Target, a DAK2 domain-containing protein from Kitasatospora: MDVDTPLAEAWVRALAAAVEKEHGRLTELDSAIGDGDHGSNLRRGLTAVLAVLDAPDAPVFPGPGALLTKTGTTLISKVGGASGPLYGKAFRAIGAAL

Starting design, an 86-residue minibinder: SSEEEEKEKLKKEIEELKEYIEKLIEKYKEEEKKNKGNKKVSKKLYFRKGFLILLLMVLEAIETIPEAQKKALEIIKKVLKDFENQ

Predicted starting complex, target first:
Amino acid sequence: MDVDTPLAEAWVRALAAAVEKEHGRLTELDSAIGDGDHGSNLRRGLTAVLAVLDAPDAPVFPGPGALLTKTGTTLISKVGGASGPLYGKAFRAIGAAL
Amino acid sequence: SSEEEEKEKLKKEIEELKEYIEKLIEKYKEEEKKNKGNKKVSKKLYFRKGFLILLLMVLEAIETIPEAQKKALEIIKKVLKDFENQ
Repeated sequence: MDVDTPLAEAWVRALAAAVEKEHGRLTELDSAIGDGDHGSNLRRGLTAVLAVLDAPDAPVFPGPGALLTKTGTTLISKVGGASGPLYGKAFRAIGAAL
Repeated sequence: SSEEEEKEKLKKEIEELKEYIEKLIEKYKEEEKKNKGNKKVSKKLYFRKGFLILLLMVLEAIETIPEAQKKALEIIKKVLKDFENQ
């Protein structure tokens, strides 16, 4: 079964929902020494992704790869710092495996 | 039926992979403690842990969407395997 654009969008939305629900637990998993900030970074980045998808001028995606690429580049732009490129790399890897 | 067996196998595989990823996160968390004060190593461990945290949340997401779970799981396993080989 192929992944189409609506399914890829559903995955991204489900990911955002999971992070909203679990961001406190992610802080605990992440915490050792330092801030344990991956959960809050993901929450912030995925909130920005949803804003892109929900905007009146939201892009039209020709395929699921384009949607995942936009998700990754939005995470890079909006999370910033050390975490942004990391999350973008992850989405690129997922998209390449489609 | 064979379809029900495949669905149960898939559900078990997702649960096992989540547990495996959580163990890896704990491993990197412990390594982070041991390497306190080494900025290069600590930065590398931070990135690897963050990548695993994202994959864990992707697994949580696909559990809620039954369509194409087998394909999604195959993708995540490949991404994780490539990650571990770095």

The site was largely helical. The binder's second helix lay across a hydrophobic surface that included target L15, L26, Y87 and F91, and reached a polar patch at target D30, D37 and H38. Its first helix followed target R25 to I33, while its third helix and the preceding loop covered target W11 and I94. All structures and binding outcomes here were computed, and none was measured in the lab.

## Trial 1: positions 25 and 67

With I to F at position 25 and E to K at position 67 in the binder, predicted affinity fell. F25 kept target L29 and added D30, but nearby binder K29 traded its backbone hydrogen bonding from target E28 and S31 to L29, perhaps displaced by the ring. Loop position 67 still touched target L7. The parent sequence, meaning the best design so far, stayed unchanged.

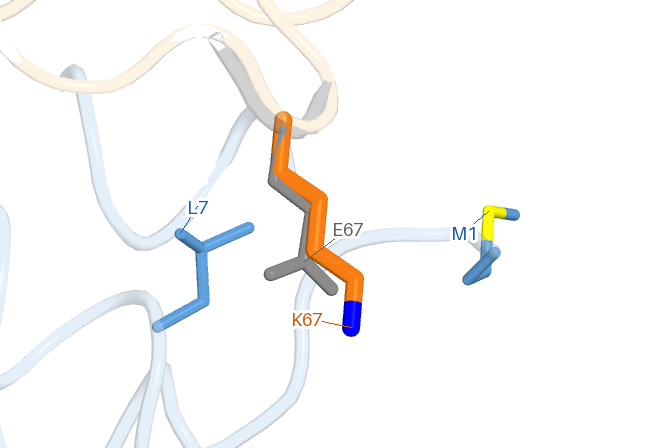
E to K at position 67 near target M1 and L7, with the old side chain gray, the new one orange and target residues blue. Each close-up shows one of several predicted models, with close polar atoms joined by dashes; the text goes by what most predictions agree on, which may be fewer bonds.

## Trial 2: positions 54 and 72

For L to E at position 54 with A to D at position 72, the result was a large predicted loss. Binder L54 had nestled among target L15, Y87, A90 and F91, and binder A72 against target W11. The variant could not be placed reliably, plausibly because burying carboxylates there costs too much hydration.

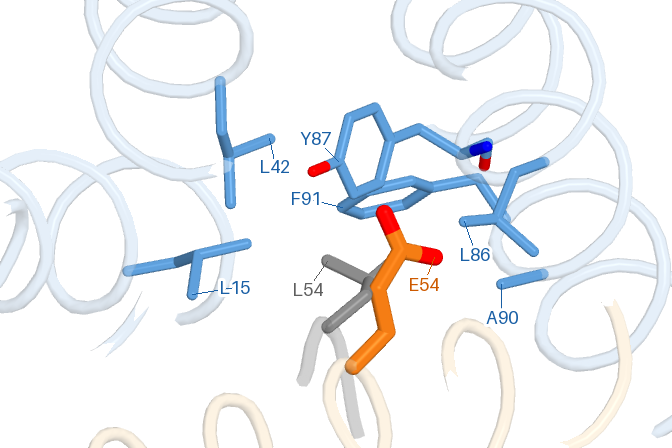
L to E at position 54 amid target L15, Y87, A90 and F91.

## Trial 3: positions 22 and 68

E to D at position 22 and A to M at position 68 sharply weakened modelled binding. Binder E22 had formed a salt bridge with target R25, and binder A68 had touched target M1. Aspartate may have been too short or methionine too bulky, but no dependable structure emerged to say which.

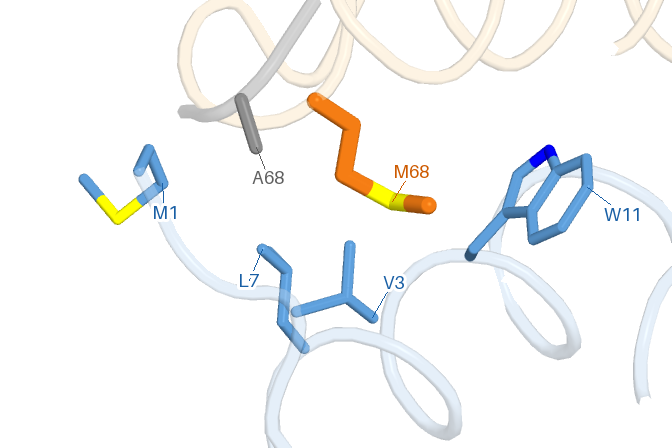
A to M at position 68 near target M1, V3, L7 and W11.

## Trial 4: positions 61 and 72

If A to W at position 61 and A to V at position 72 were made, the prediction was that binding would suffer badly. The alanines had sat against target A14 and L15, and target W11, respectively. The bound arrangement became uncertain; a tryptophan probably could not fit where a methyl group had.

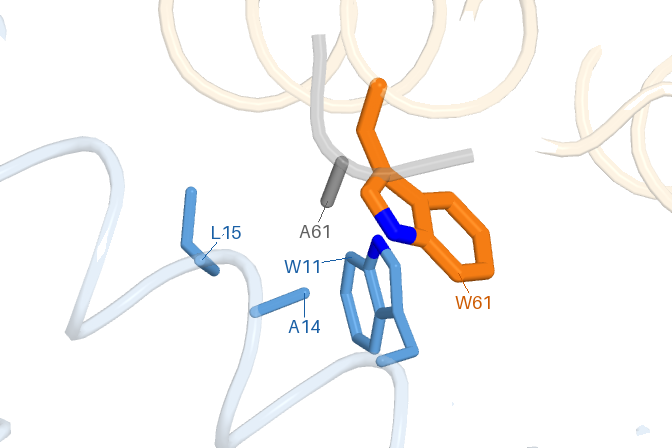
A to W at position 61 beside target W11, A14 and L15.

## Trial 5: positions 29 and 51

In silico, K to Y at position 29 with F to Y at position 51 was about level with the parent sequence, which was retained. Y29 touched only target A32, giving up hydrogen bonds to the target backbone, which suggested these were dispensable. Y51 preserved the aromatic packing against target L86 and A90.

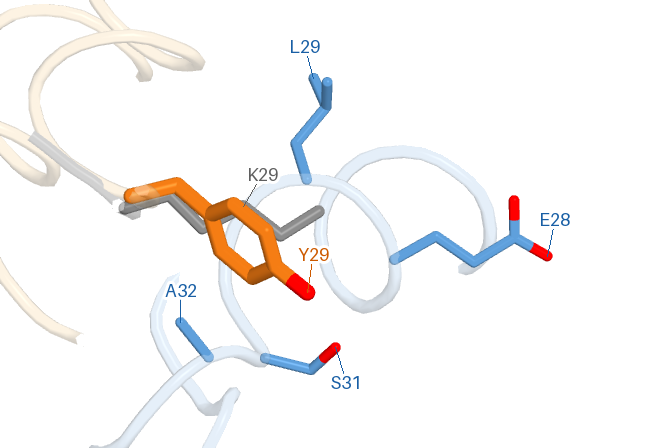
K to Y at position 29 beside target E28, L29, S31 and A32.

## Trial 6: positions 22 and 53

When E to Q at position 22 and I to V at position 53 went in, predicted affinity dropped steeply. Neutral Q22 lost the salt bridge and only grazed target R25. The shorter V53 still met target L26 and H38 but no longer D30. Either loss could have been responsible.

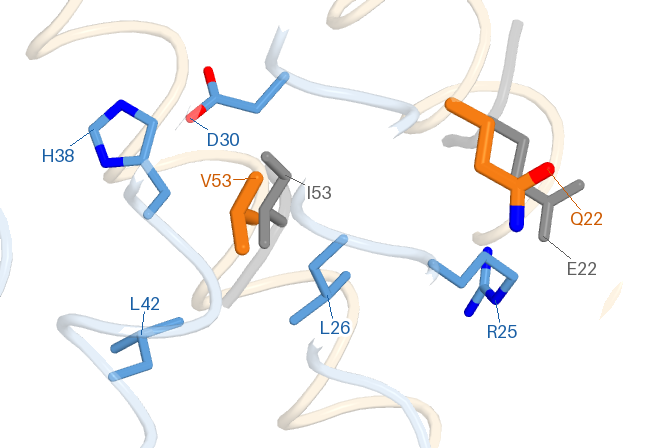
I to V at position 53 and E to Q at position 22, with target R25, L26, D30 and H38.

## Trial 7: positions 33 and 57

Modelling K to L at position 33 with M to N at position 57 gave a large loss. Binder K33 had rested on target A32 and I33, while M57 had spanned target A18, V19, E22 and L26. A short, polar asparagine seemed unlikely to fill that space, though there was no trustworthy complex to inspect.

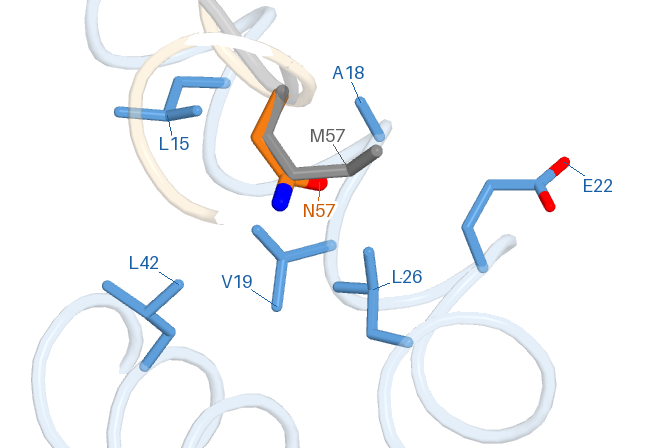
M to N at position 57 among target A18, V19, E22 and L26.

## Trial 8: positions 49 and 75

A charge reversal, K to E at position 49, together with I to M at position 75, greatly weakened predicted binding. The salt bridge from K49 to target D30 gave way to neighbouring negative charges. That repulsion was the likelier cause, since M75 still covered target I94, A97 and L98.

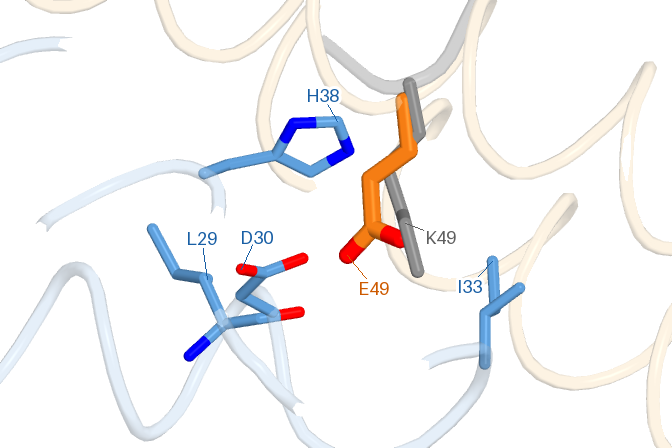
K to E at position 49 near target D30, I33 and H38.

## Trial 9: positions 46 and 65

With Y to R at position 46 and I to L at position 65, binding was expected to be severely compromised. R46 found a salt bridge with target D35 but abandoned tyrosine's hydrogen bonds to target D37 and S83 and its ring packing, apparently a poor exchange. L65 kept the same partners as isoleucine.

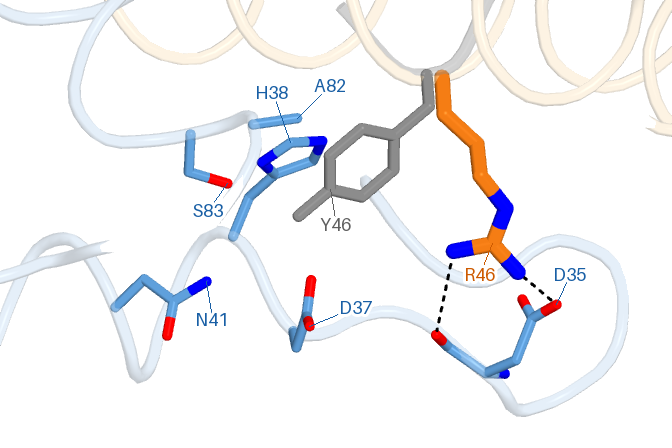
Y to R at position 46 near target D35, D37, H38 and S83.

## Trial 10: positions 47 and 58

In silico, F to Y at position 47 with V to M at position 58 improved on the parent sequence. Valine had touched only target L15, whereas the longer M58 also reached target W11, F91 and I94. Y47 held target A82 but left L86. Fuller hydrophobic packing may explain the gain, although neither change was tried alone. Both were carried forward.

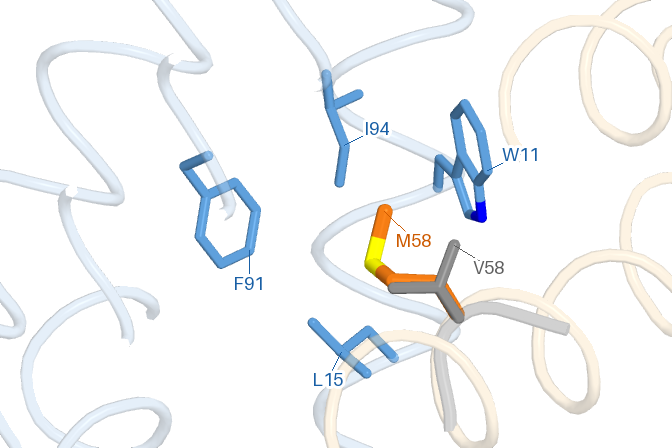
V to M at position 58 among target W11, L15, F91 and I94.

## Trial 11: positions 53 and 72

On introducing I to T at position 53 and A to S at position 72, predicted affinity fell heavily. The smaller, more polar T53 lost isoleucine's hold on target L26, D30 and H38. S72 added a hydrogen bond to target W11, which apparently could not compensate.

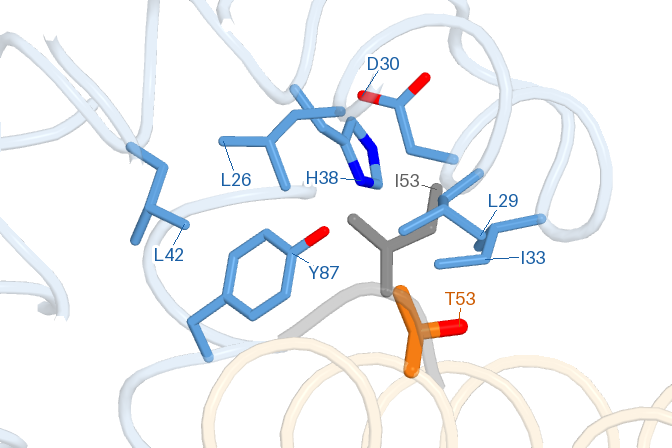
I to T at position 53 near target L26, D30 and H38.

## Trial 12: positions 29 and 58

For K to R at position 29 with M to N at position 58, the computed result was a gain, and both entered the parent sequence. N58 gave up target F91 and I94 but hydrogen-bonded to target W11 through its side chain, possibly a better match there. R29 bonded to the backbone of target S31 but no longer E28. The contacts did not clearly explain the improvement.

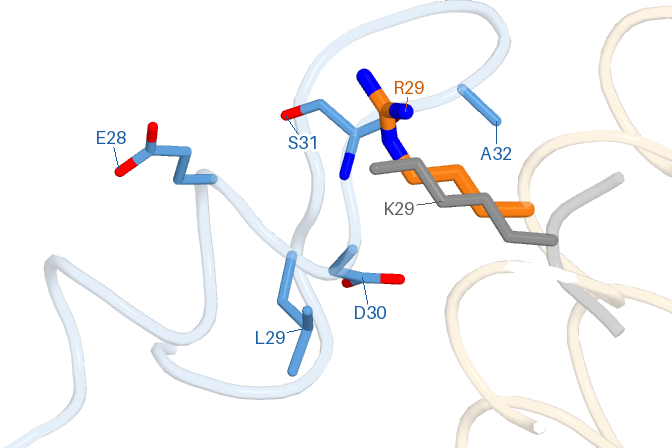
K to R at position 29 alongside target E28 through A32.

## Trial 13: positions 46 and 56

Y to S at position 46 and L to W at position 56 weakened predicted binding. S46 kept its backbone hydrogen bond to target H38, but lost the ring packing there and the bond to target D37. W56 settled against target R25, L26 and L29, where leucine had made little contact, seemingly too small a return.

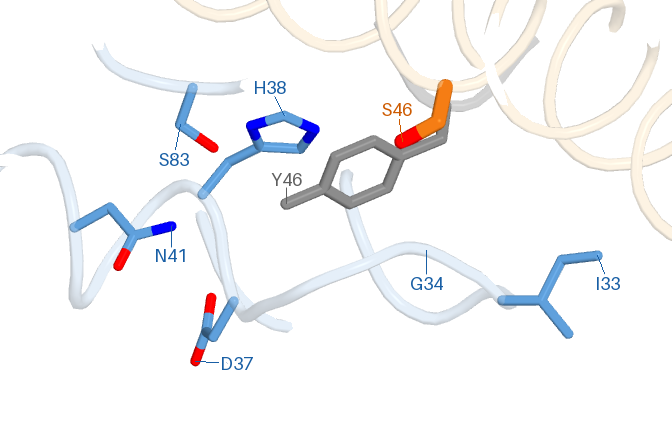
Y to S at position 46 near target D37, H38 and S83.

## Trial 14: positions 71 and 72

Given K to R at position 71 and A to L at position 72, binding was expected to improve. On the third helix, position 71 shifted from target V3 to M1. L72 stayed on target W11 and may have covered its ring more fully, while binder N58 also gained packing against that tryptophan. Both changes were kept, their contributions unresolved.

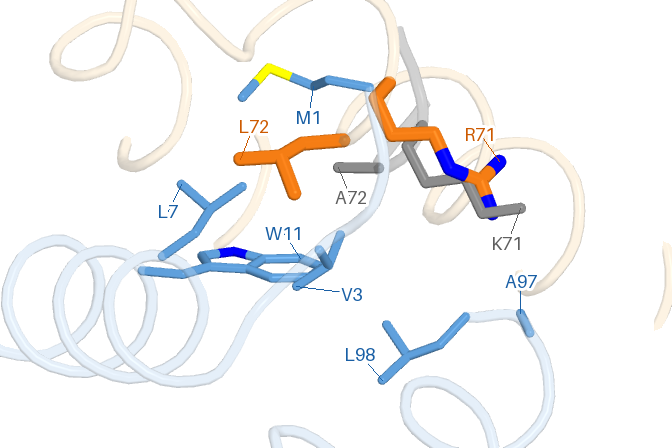
K to R at position 71 and A to L at position 72, with target M1, V3, L7 and W11.

## Trial 15: positions 60 and 72

In silico, E to M at position 60 with L to F at position 72 fell far below the parent sequence. M60 removed a negative charge beside target E22, and F72 reached beyond target W11 to V3 and L7. Yet binder M57, I62 and I75 lost target A18, W11 and L98, respectively, suggesting that the new side chains unsettled their neighbours.

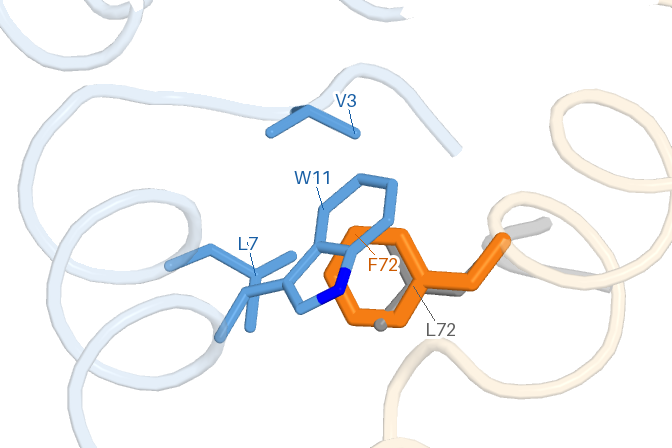
L to F at position 72 beside target V3, L7 and W11.

## Trial 16: positions 53 and 72

When I to V at position 53 accompanied L to F at position 72, predicted affinity plunged. V53 again lost target D30, and binder I62 again parted from target W11 as F72 spread toward target V3 and L7. Each change had now fared poorly with different partners, casting suspicion on both.

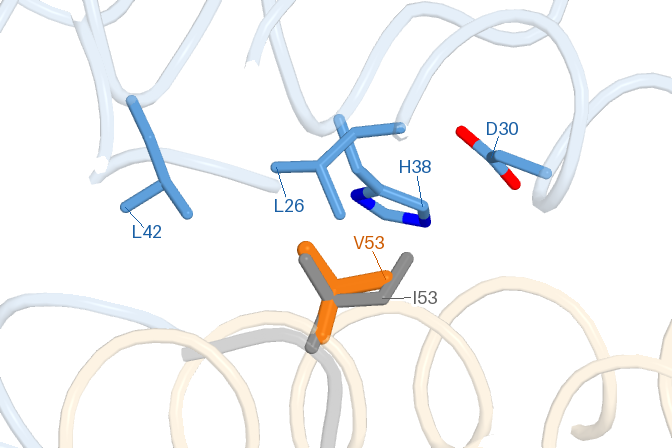
I to V at position 53 near target L26, D30, H38 and L42.

## Trial 17: positions 50 and 79

For G to A at position 50 with V to L at position 79, the result was a predicted loss. A50 touched target H38 and Y87 but lacked glycine's backbone hydrogen bond to H38, perhaps because its methyl group held the helix away. L79 retained target I94 but lost A93.

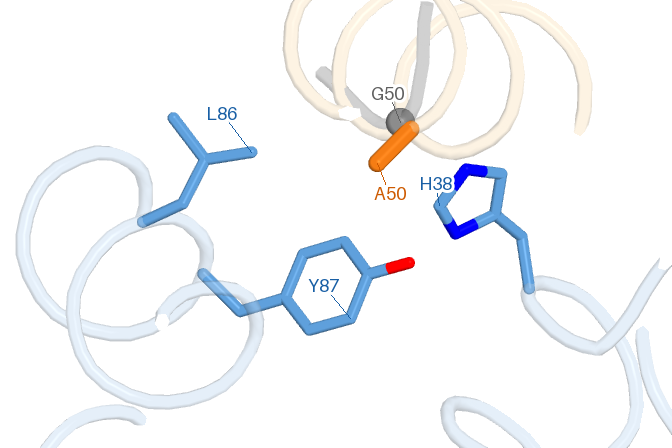
G to A at position 50 near target H38, L86 and Y87.

## The resulting design

The best design came from trial 14 and was predicted to bind far better than the start, with a confidently modelled interface. It carried the new residues R29, Y47, N58, R71 and L72.

Final sequence: SSEEEEKEKLKKEIEELKEYIEKLIEKYREEEKKNKGNKKVSKKLYYRKGFLILLLMNLEAIETIPEAQKRLLEIIKKVLKDFENQ

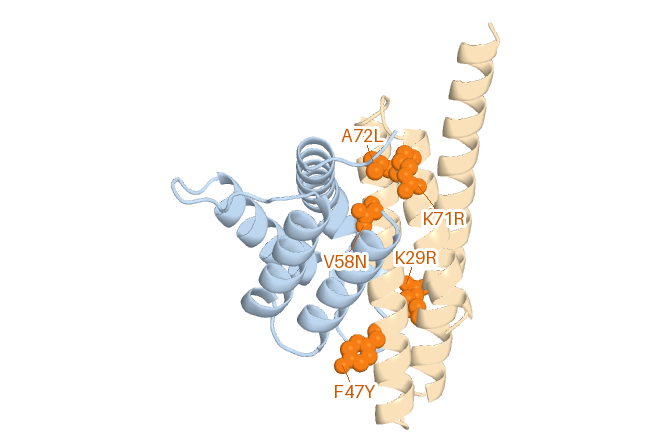
The final complex, with the target pale blue, the binder pale orange and side chains differing from the start as orange spheres.

Because changes came in pairs, preferences at single positions remained inferences. The predictions favored a second helix with hydrophobic I53, L54 and M57 against the target surface around L15, L26 and F91, an aromatic residue at 51, and small residues at 50 and 61. At the polar patch, they favored binder Y46 for target D37 and H38, and positive K49 for target D30. On the first helix, they favored a glutamate at 22 facing target R25.

Every predicted gain included a change beside target W11, where methionine and then asparagine at binder position 58, and leucine at 72, were accepted. The predictions argued against putting charged or polar residues at binder positions 53, 54 and 57, shortening I53, replacing the Y46 ring, breaking the salt bridges to target R25 and D30, or enlarging L72 to phenylalanine.